Our target is pterin-4-alpha-carbinolamine dehydratase from Chromatiaceae.

Target sequence: MSVPISEADVSGTAAGYPWRRRERPLRLERKLVFADYELLREFLQRAGDLSEETGIYPNLSFGRTYVNLTLFADEQSGELTAESERFALRIDNLVEPPEEPMP

Starting binder: QLSKYSEHILGLKLDGGYYEQVFYFDKDVDIDKTKERVLEYAEKEVKKVFKDPKDAEKAIKKNFDMIDLGFDIIAKMLKNQGHGKLTIQLDLN

The two are predicted to dock like this:
């Protein structure tokens, strides 16, 4: 079951990678917007299950129809880990990806 | 403004009928007691806004479900990493 995501309709990323890399501190950020609360709730439950499976817990900030996820670089290495980047990709799989290529 | 009922800080204010609750937590938090206090506070704030009891009950159920979801996430973070931060925006409109 996929979670509809309206933010995917916004041309926010080329090549369909919807996470923004930010510096100071190094982190990946994604904002998801949902048509209603039930869709957001279902997503957060699925994201929580993924966190339990992988051990990766993003910082979350959410309201009734949006969530901001943040994956910080590892404090010791100062780098984003492969596990965090894999987690970000798996989050993308929880939402319905754009079907059209971004020319 | 920080809430004195949260053992781990939060702050916030209403602007346009929204209320943000920020949680910073570690292994020392009493999560059940904290959740109970947050639910009580949310109920009181909803009842200030909605005069019709049926409207108040709907708003209470709406915000309680969000709080339950947030605290389920907090519980998992505590169990797996022993600390965390979570922000929930409640809606009093």
């Amino acid at each position: 079951m996929s979670v509809p995501i309206s933010e995917a309709d916004v041309s926010g990323t080329a090549a369909g990678y919807p996470w923004r890399r930010r510096e100071r501190p190094l982190r990946l950020e994604r904002k998801l917007v949902f048509a209603d609360y039930e869709l957001l709730r279902e997503f957060l439950q699925r994201a929580g299950d993924l966190s339990e499976e992988t051990g990766i817990y993003p910082n979350l900030s959410f309201g009734r129809t949006y969530v901001n996820l943040t994956l910080f670089a590892d404090e010791q290495s100062g780098e984003l880990t492969a596990e965090s980047e894999r987690f970000a990709l798996r989050i993308d799989n929880l939402v319905e990806p754009p079907e059209e290529p971004m020319p | 403004q920080l809430s004195k009922y949260s053992e781990h800080i939060l702050g916030l204010k209403l602007d346009g009928g929204y209320y943000e609750q920020v949680f910073y937590f570690d292994k020392d938090v009493d999560i059940d007691k904290t959740k109970e206090r947050v639910l009580e506070y949310a109920e009181k704030e909803v009842k200030k806004v909605f005069k019709d009891p049926k409207d108040a009950e709907k708003a209470i159920k709406k915000n309680f479900d969000m709080i339950d979801l947030g605290f389920d996430i907090i519980a998992k973070m505590l169990k797996n990493q022993g600390h965390g931060k979570l922000t929930i925006q409640l809606d009093l409109n």

Every structure and outcome here is a computed prediction, not a laboratory measurement.

## Variant 1

For predicted binding to the target, Lys76 to Glu is harmful. On the binder's second helix, lysine forms a salt bridge with target Asp49 and rests against Glu52. Glutamate loses that bridge and brings its negative charge near Glu52, so repulsion probably contributes. The starting design remains the current lead.

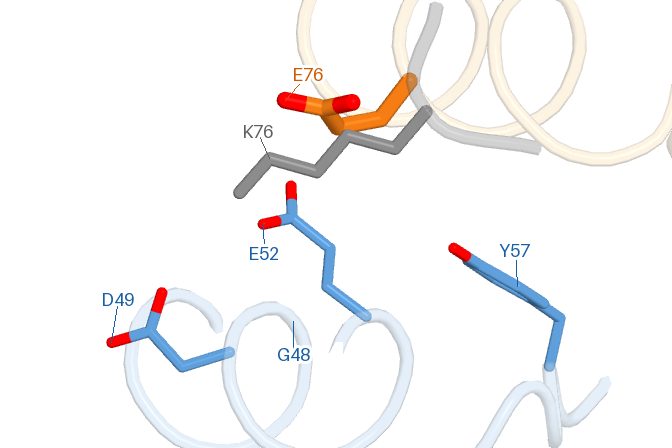
Lys76 to Glu, with the old side chain gray, the new one orange, and target Gly48, Asp49, Glu52 and Tyr57 blue. Here and below, any dashes link polar atoms that lie close in one sampled model; the text follows the consensus of the predictions, so the two can differ.

## Variant 2

With Ile73 to Met, Lys76 to Met and Asn80 to Arg, all on that helix, predicted affinity decreases. Position 73 still touches target Leu60, but Met76 loses the bridge to Asp49, and Arg80 loses asparagine's hydrogen bond to target Tyr57. Binder Asp65 also loses its polar links. We can't single out a substitution, and we keep none.

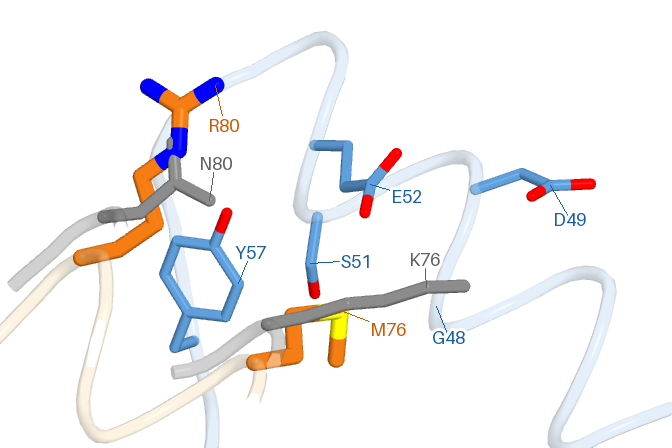
Lys76 to Met and Asn80 to Arg, beside target Asp49, Glu52 and Tyr57.

## Variant 3

Computed for Asp15 to Pro, Met66 to Asp and Gln89 to Glu: much weaker binding. No reliable pose emerges. In the current lead, helical Met66 nestles among target Tyr37, Phe62, Gly63 and Arg64, where burying a charge could be costly. Proline might also distort the binder's second strand.

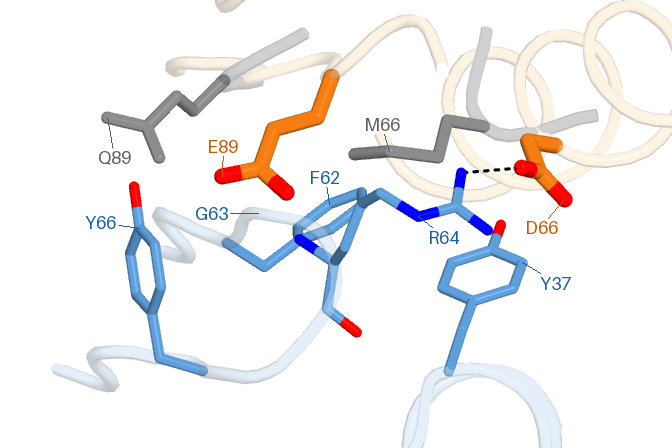
Met66 to Asp and Gln89 to Glu, with target Tyr37, Phe62, Arg64 and Tyr66.

## Variant 4

Thr87 to His is a probable impairment, and a large one. Threonine sits on the binder's fourth strand, pairing backbone to backbone with target Leu60 and Phe62. Histidine gains a hydrogen bond to target Ser61 but loses the one to Leu60. Threonine's branched side chain favors strands and may support that pairing.

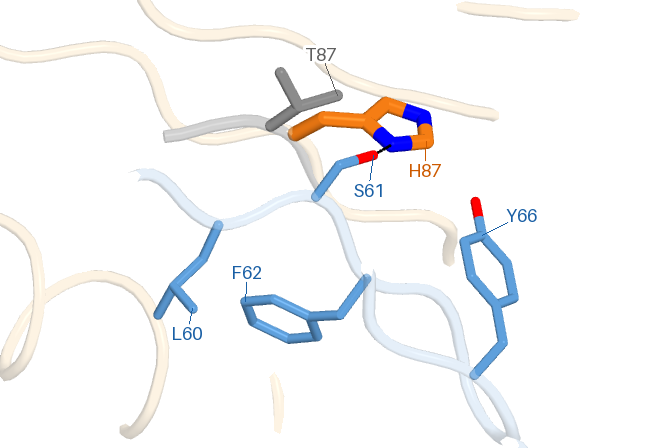
Thr87 to His, alongside target Leu60, Ser61 and Phe62.

## Variant 5

For modelled binding, combining Asp65 to Tyr, Leu86 to Ile and Gln89 to Leu is very harmful. On the helix, Tyr65 gives up aspartate's hydrogen bond to target Tyr37 and salt bridge to Arg41. On the strand, Ile86 only grazes target Leu60 and Phe62, while Leu89 preserves glutamine's contacts. The losses at 65 and 86 are both plausible causes.

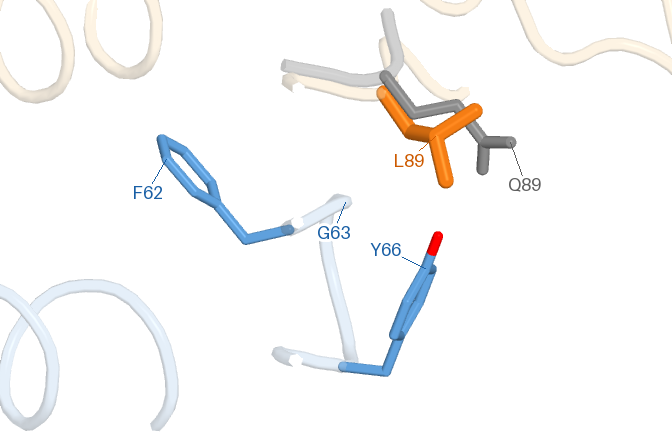
Gln89 to Leu, near target Phe62, Gly63 and Tyr66.

## Variant 6

With Lys76 to Tyr, Asn80 to Ile and Thr87 to Leu, expected affinity falls sharply. The binder's placement becomes uncertain. These side chains cannot reproduce the salt bridge to target Asp49 or asparagine's hydrogen bonding to Tyr57, and the strand pairing may suffer too.

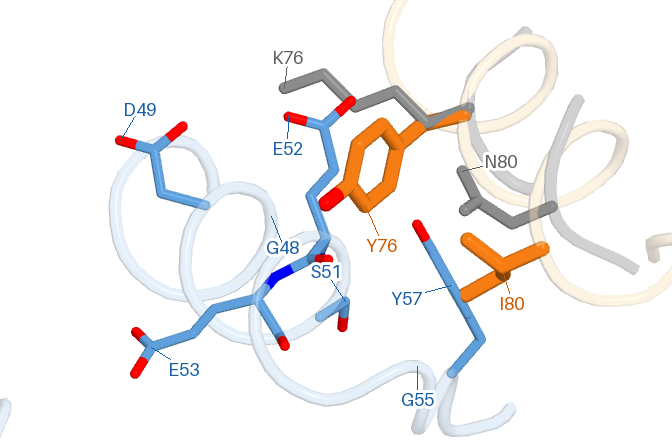
Lys76 to Tyr and Asn80 to Ile, overlaid on the earlier pose near target Asp49, Glu52 and Tyr57.

## Variant 7

Computed for Leu86 to Trp: far weaker binding. Leucine fits against the hydrophobic side chains of target Leu60 and Phe62, whereas tryptophan yields no dependable arrangement. Its double ring may simply be too large.

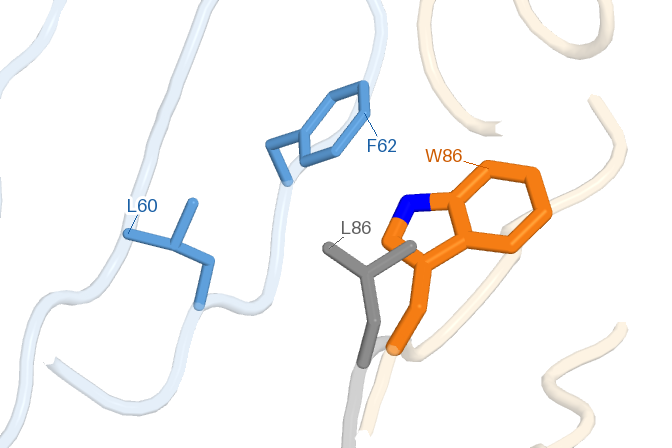
Leu86 to Trp, with target Leu60 and Phe62.

## Variant 8

Leu86 to Phe is, by prediction, a major impairment. Yet phenylalanine still meets target Leu60 and Phe62, and binder Asp91 even gains a salt bridge to target Arg64. The contacts don't explain this result.

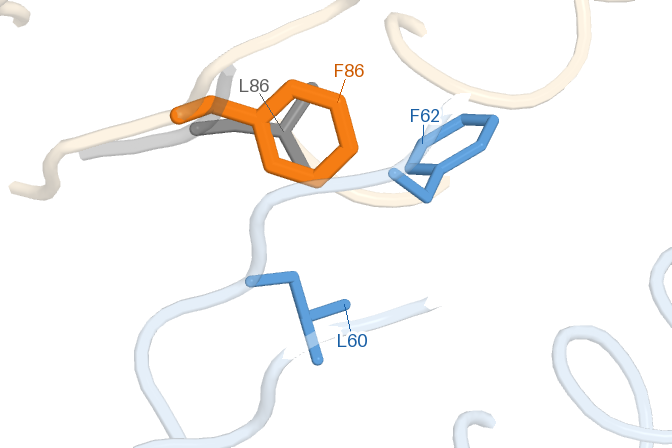
Leu86 to Phe, beside target Leu60 and Phe62.

## Variant 9

For predicted binding, Gln89 to Trp is essentially inconsequential. Tryptophan keeps the backbone bond to target Phe62 and the contact with Tyr66, while adding packing against Phe62 and a hydrogen bond to Ser61. This strand position apparently has room for bulk but gains little from it, so we keep glutamine.

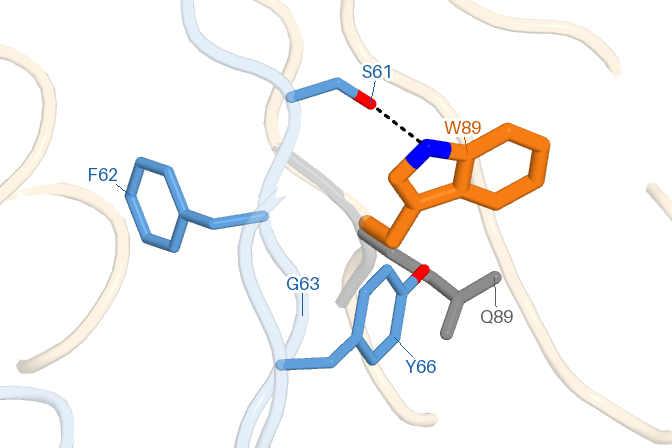
Gln89 to Trp, near target Ser61, Phe62 and Tyr66.

## Variant 10

With Lys62 to Leu, Leu69 to Arg and Lys85 to Pro, modelled affinity drops steeply. We get no trustworthy complex. In the current lead, helical Leu69 lies against target Arg41, Leu44 and Phe62, so arginine would face both hydrophobic groups and a like charge. Proline could also disrupt the binder's fourth strand.

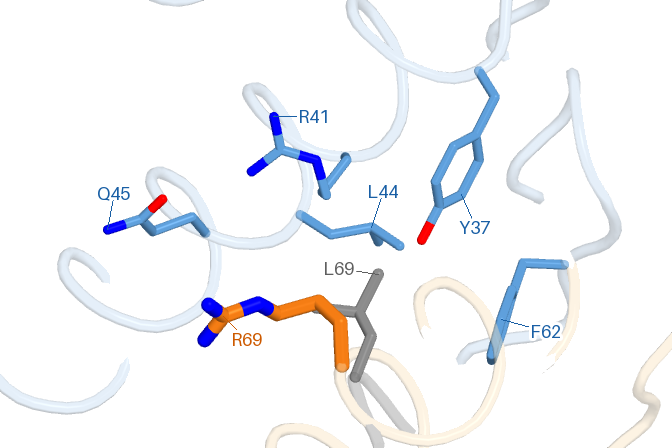
Leu69 to Arg, among target Tyr37, Arg41, Leu44 and Phe62.

## Variant 11

Computed for Leu86 to Ser: much weaker binding. The binder finds no convincing position. Small, polar serine presumably cannot cover target Leu60 and Phe62 as leucine does, so shrinking this side chain appears costly, just as enlarging it does.

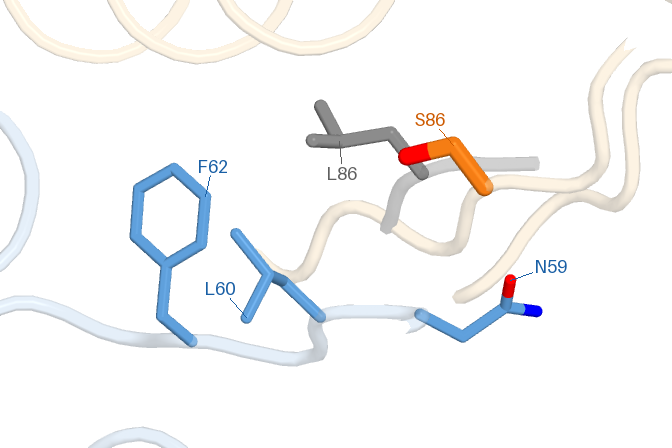
Leu86 to Ser, with target Asn59, Leu60 and Phe62.

## Variant 12

Gln21 to Phe is a probable improvement. Neither residue, on the binder's third strand, makes lasting contact with the target, so the contacts offer no explanation. Phenylalanine might stabilize the binder's own fold, but that is conjecture. This variant becomes the current lead.

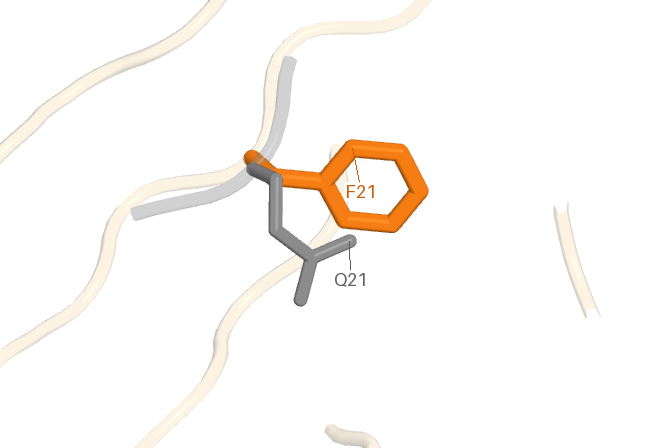
Gln21 to Phe, with no target residue near enough to draw.

## Variant 13

For expected binding, combining Gln81 to Met, Leu86 to Arg and Gln89 to Glu is severely harmful. No pose is reliable. In the current lead, Gln81 touches target Tyr57, while Leu86 and Gln89 engage the target's strand. A charge replacing hydrophobic Leu86 is a natural suspect, though this variant doesn't isolate it.

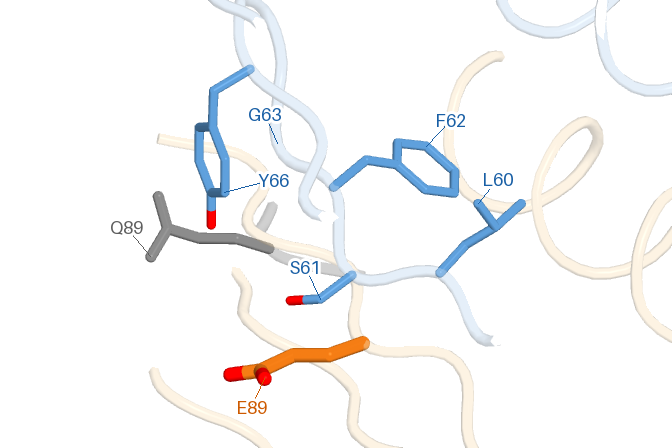
Gln89 to Glu, overlaid on the earlier pose beside target Ser61, Phe62 and Tyr66.

## Variant 14

With Lys62 to Ser, Lys76 to Arg and Met77 to Asn, all on the second helix, predicted affinity increases. Ser62 replaces a like-charge encounter with target Arg64 by a hydrogen bond. Lys76 only leans against target Glu52 in the current lead, whereas arginine forms salt bridges with Asp49 and Glu52 and hydrogen-bonds to the Gly48 backbone. Asn77 keeps methionine's contact with target Tyr57. We can't apportion credit here, and all three substitutions join the current lead.

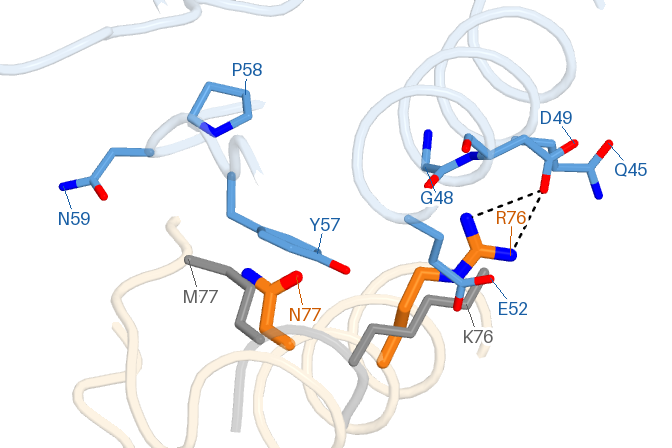
Lys76 to Arg and Met77 to Asn, with target Gly48, Asp49, Glu52 and Tyr57.

## Variant 15

Computed for Leu86 to Arg alone: far weaker binding. Arginine leaves target Leu60 and Phe62 to hydrogen-bond with the Tyr57 backbone. Despite new contacts elsewhere, binder Thr87 and Ile88 lose their hold on target Phe62, suggesting that the strand pairing loosens.

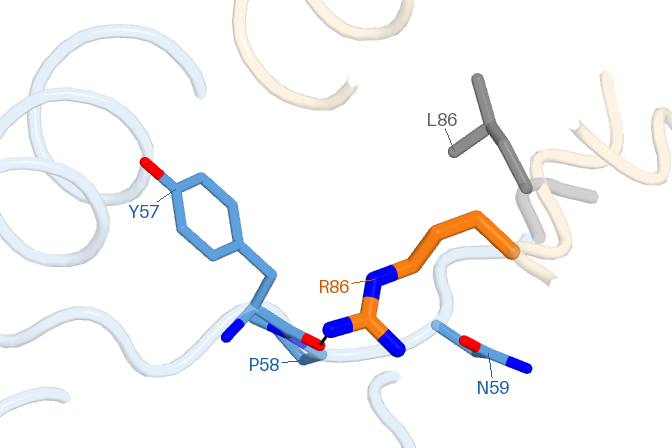
Leu86 to Arg, with the old binder overlaid on the new pose near target Tyr57, Pro58 and Asn59.

## Variant 16

Arg76 to Lys is a probable impairment, and a substantial one. Lysine keeps the bridge to target Asp49 but loses the bridge to Glu52 and the hydrogen bond to Gly48. This reversal isolates position 76: positive charge alone seems insufficient, and arginine's broad guanidinium group probably helps by engaging several partners at once. We keep arginine.

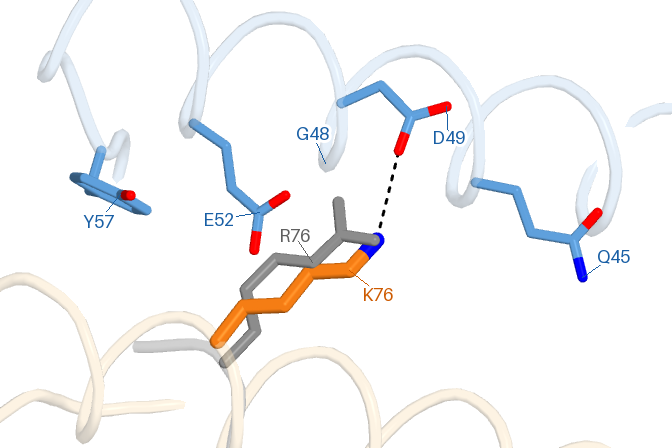
Arg76 to Lys, beside target Gly48, Asp49 and Glu52.

## Variant 17

For predicted binding, combining Arg76 to Lys, Leu86 to Arg and Gln89 to Glu is very harmful. Lys76 makes no salt bridge to the target here, and Arg86 trades hydrophobic packing for a hydrogen bond to the backbone of target Pro58. Glu89 gains a hydrogen bond to target Tyr66, but both it and binder Thr87 lose their backbone pairing with Phe62. The current lead stands.

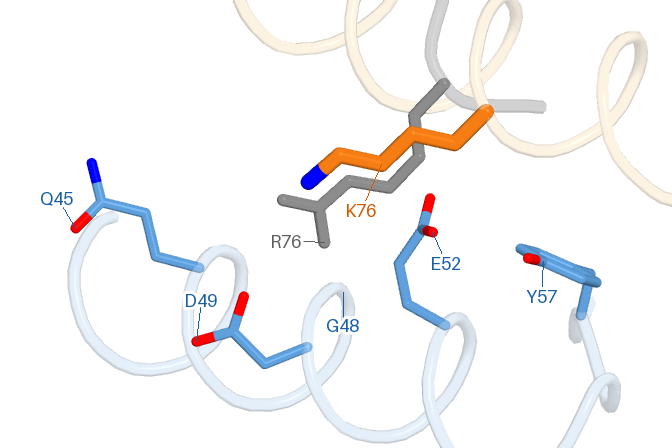
Arg76 to Lys in the combined variant, near target Gly48, Asp49 and Glu52.

## What this target wants

Our best design carries Gln21 to Phe, Lys62 to Ser, Lys76 to Arg and Met77 to Asn, and is predicted to bind far better than the start.

Final binder: QLSKYSEHILGLKLDGGYYEFVFYFDKDVDIDKTKERVLEYAEKEVKKVFKDPKDAEKAIKSNFDMIDLGFDIIARNLKNQGHGKLTIQLDLN

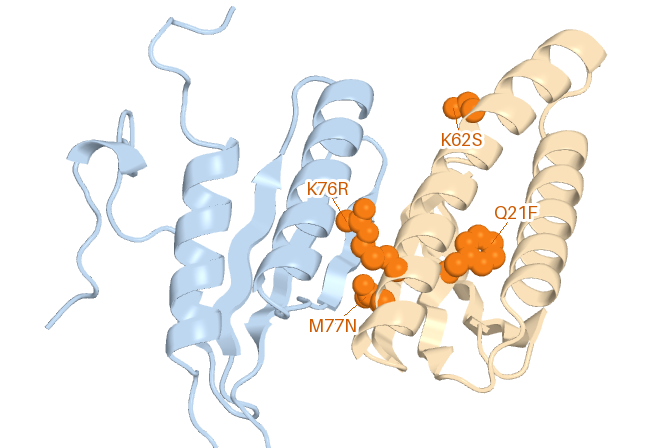
The final complex, with the target pale blue, the binder pale orange and the substituted side chains as orange spheres.

So the predictions favor a binder that engages this target with both a strand and a helix. On the strand, they favor threonine at 87, backbone pairing through 87 and 89, and Leu86 and Ile88 against target Phe62. Position 86 seems to need leucine's particular shape, since aromatic, small polar and positively charged replacements all fare much worse. Position 89, by contrast, tolerates tryptophan.

On the helix, the favored design keeps hydrophobic Met66, Leu69 and Ile73 over target Tyr37, Leu44, Leu60 and Phe62. Around them, binder Ser62 bonds with target Arg64, Asp65 with Tyr37 and Arg41, and Asn80 with Tyr57, though none of these binder positions is tested alone. The clearest preference is arginine at 76, facing target Asp49 and Glu52. Away from the interface, phenylalanine at 21 also helps.

Finally, the predictions argue against an acid at 76, against replacing Leu86, and against gaining side-chain hydrogen bonds at the expense of the backbone pairing between the strands.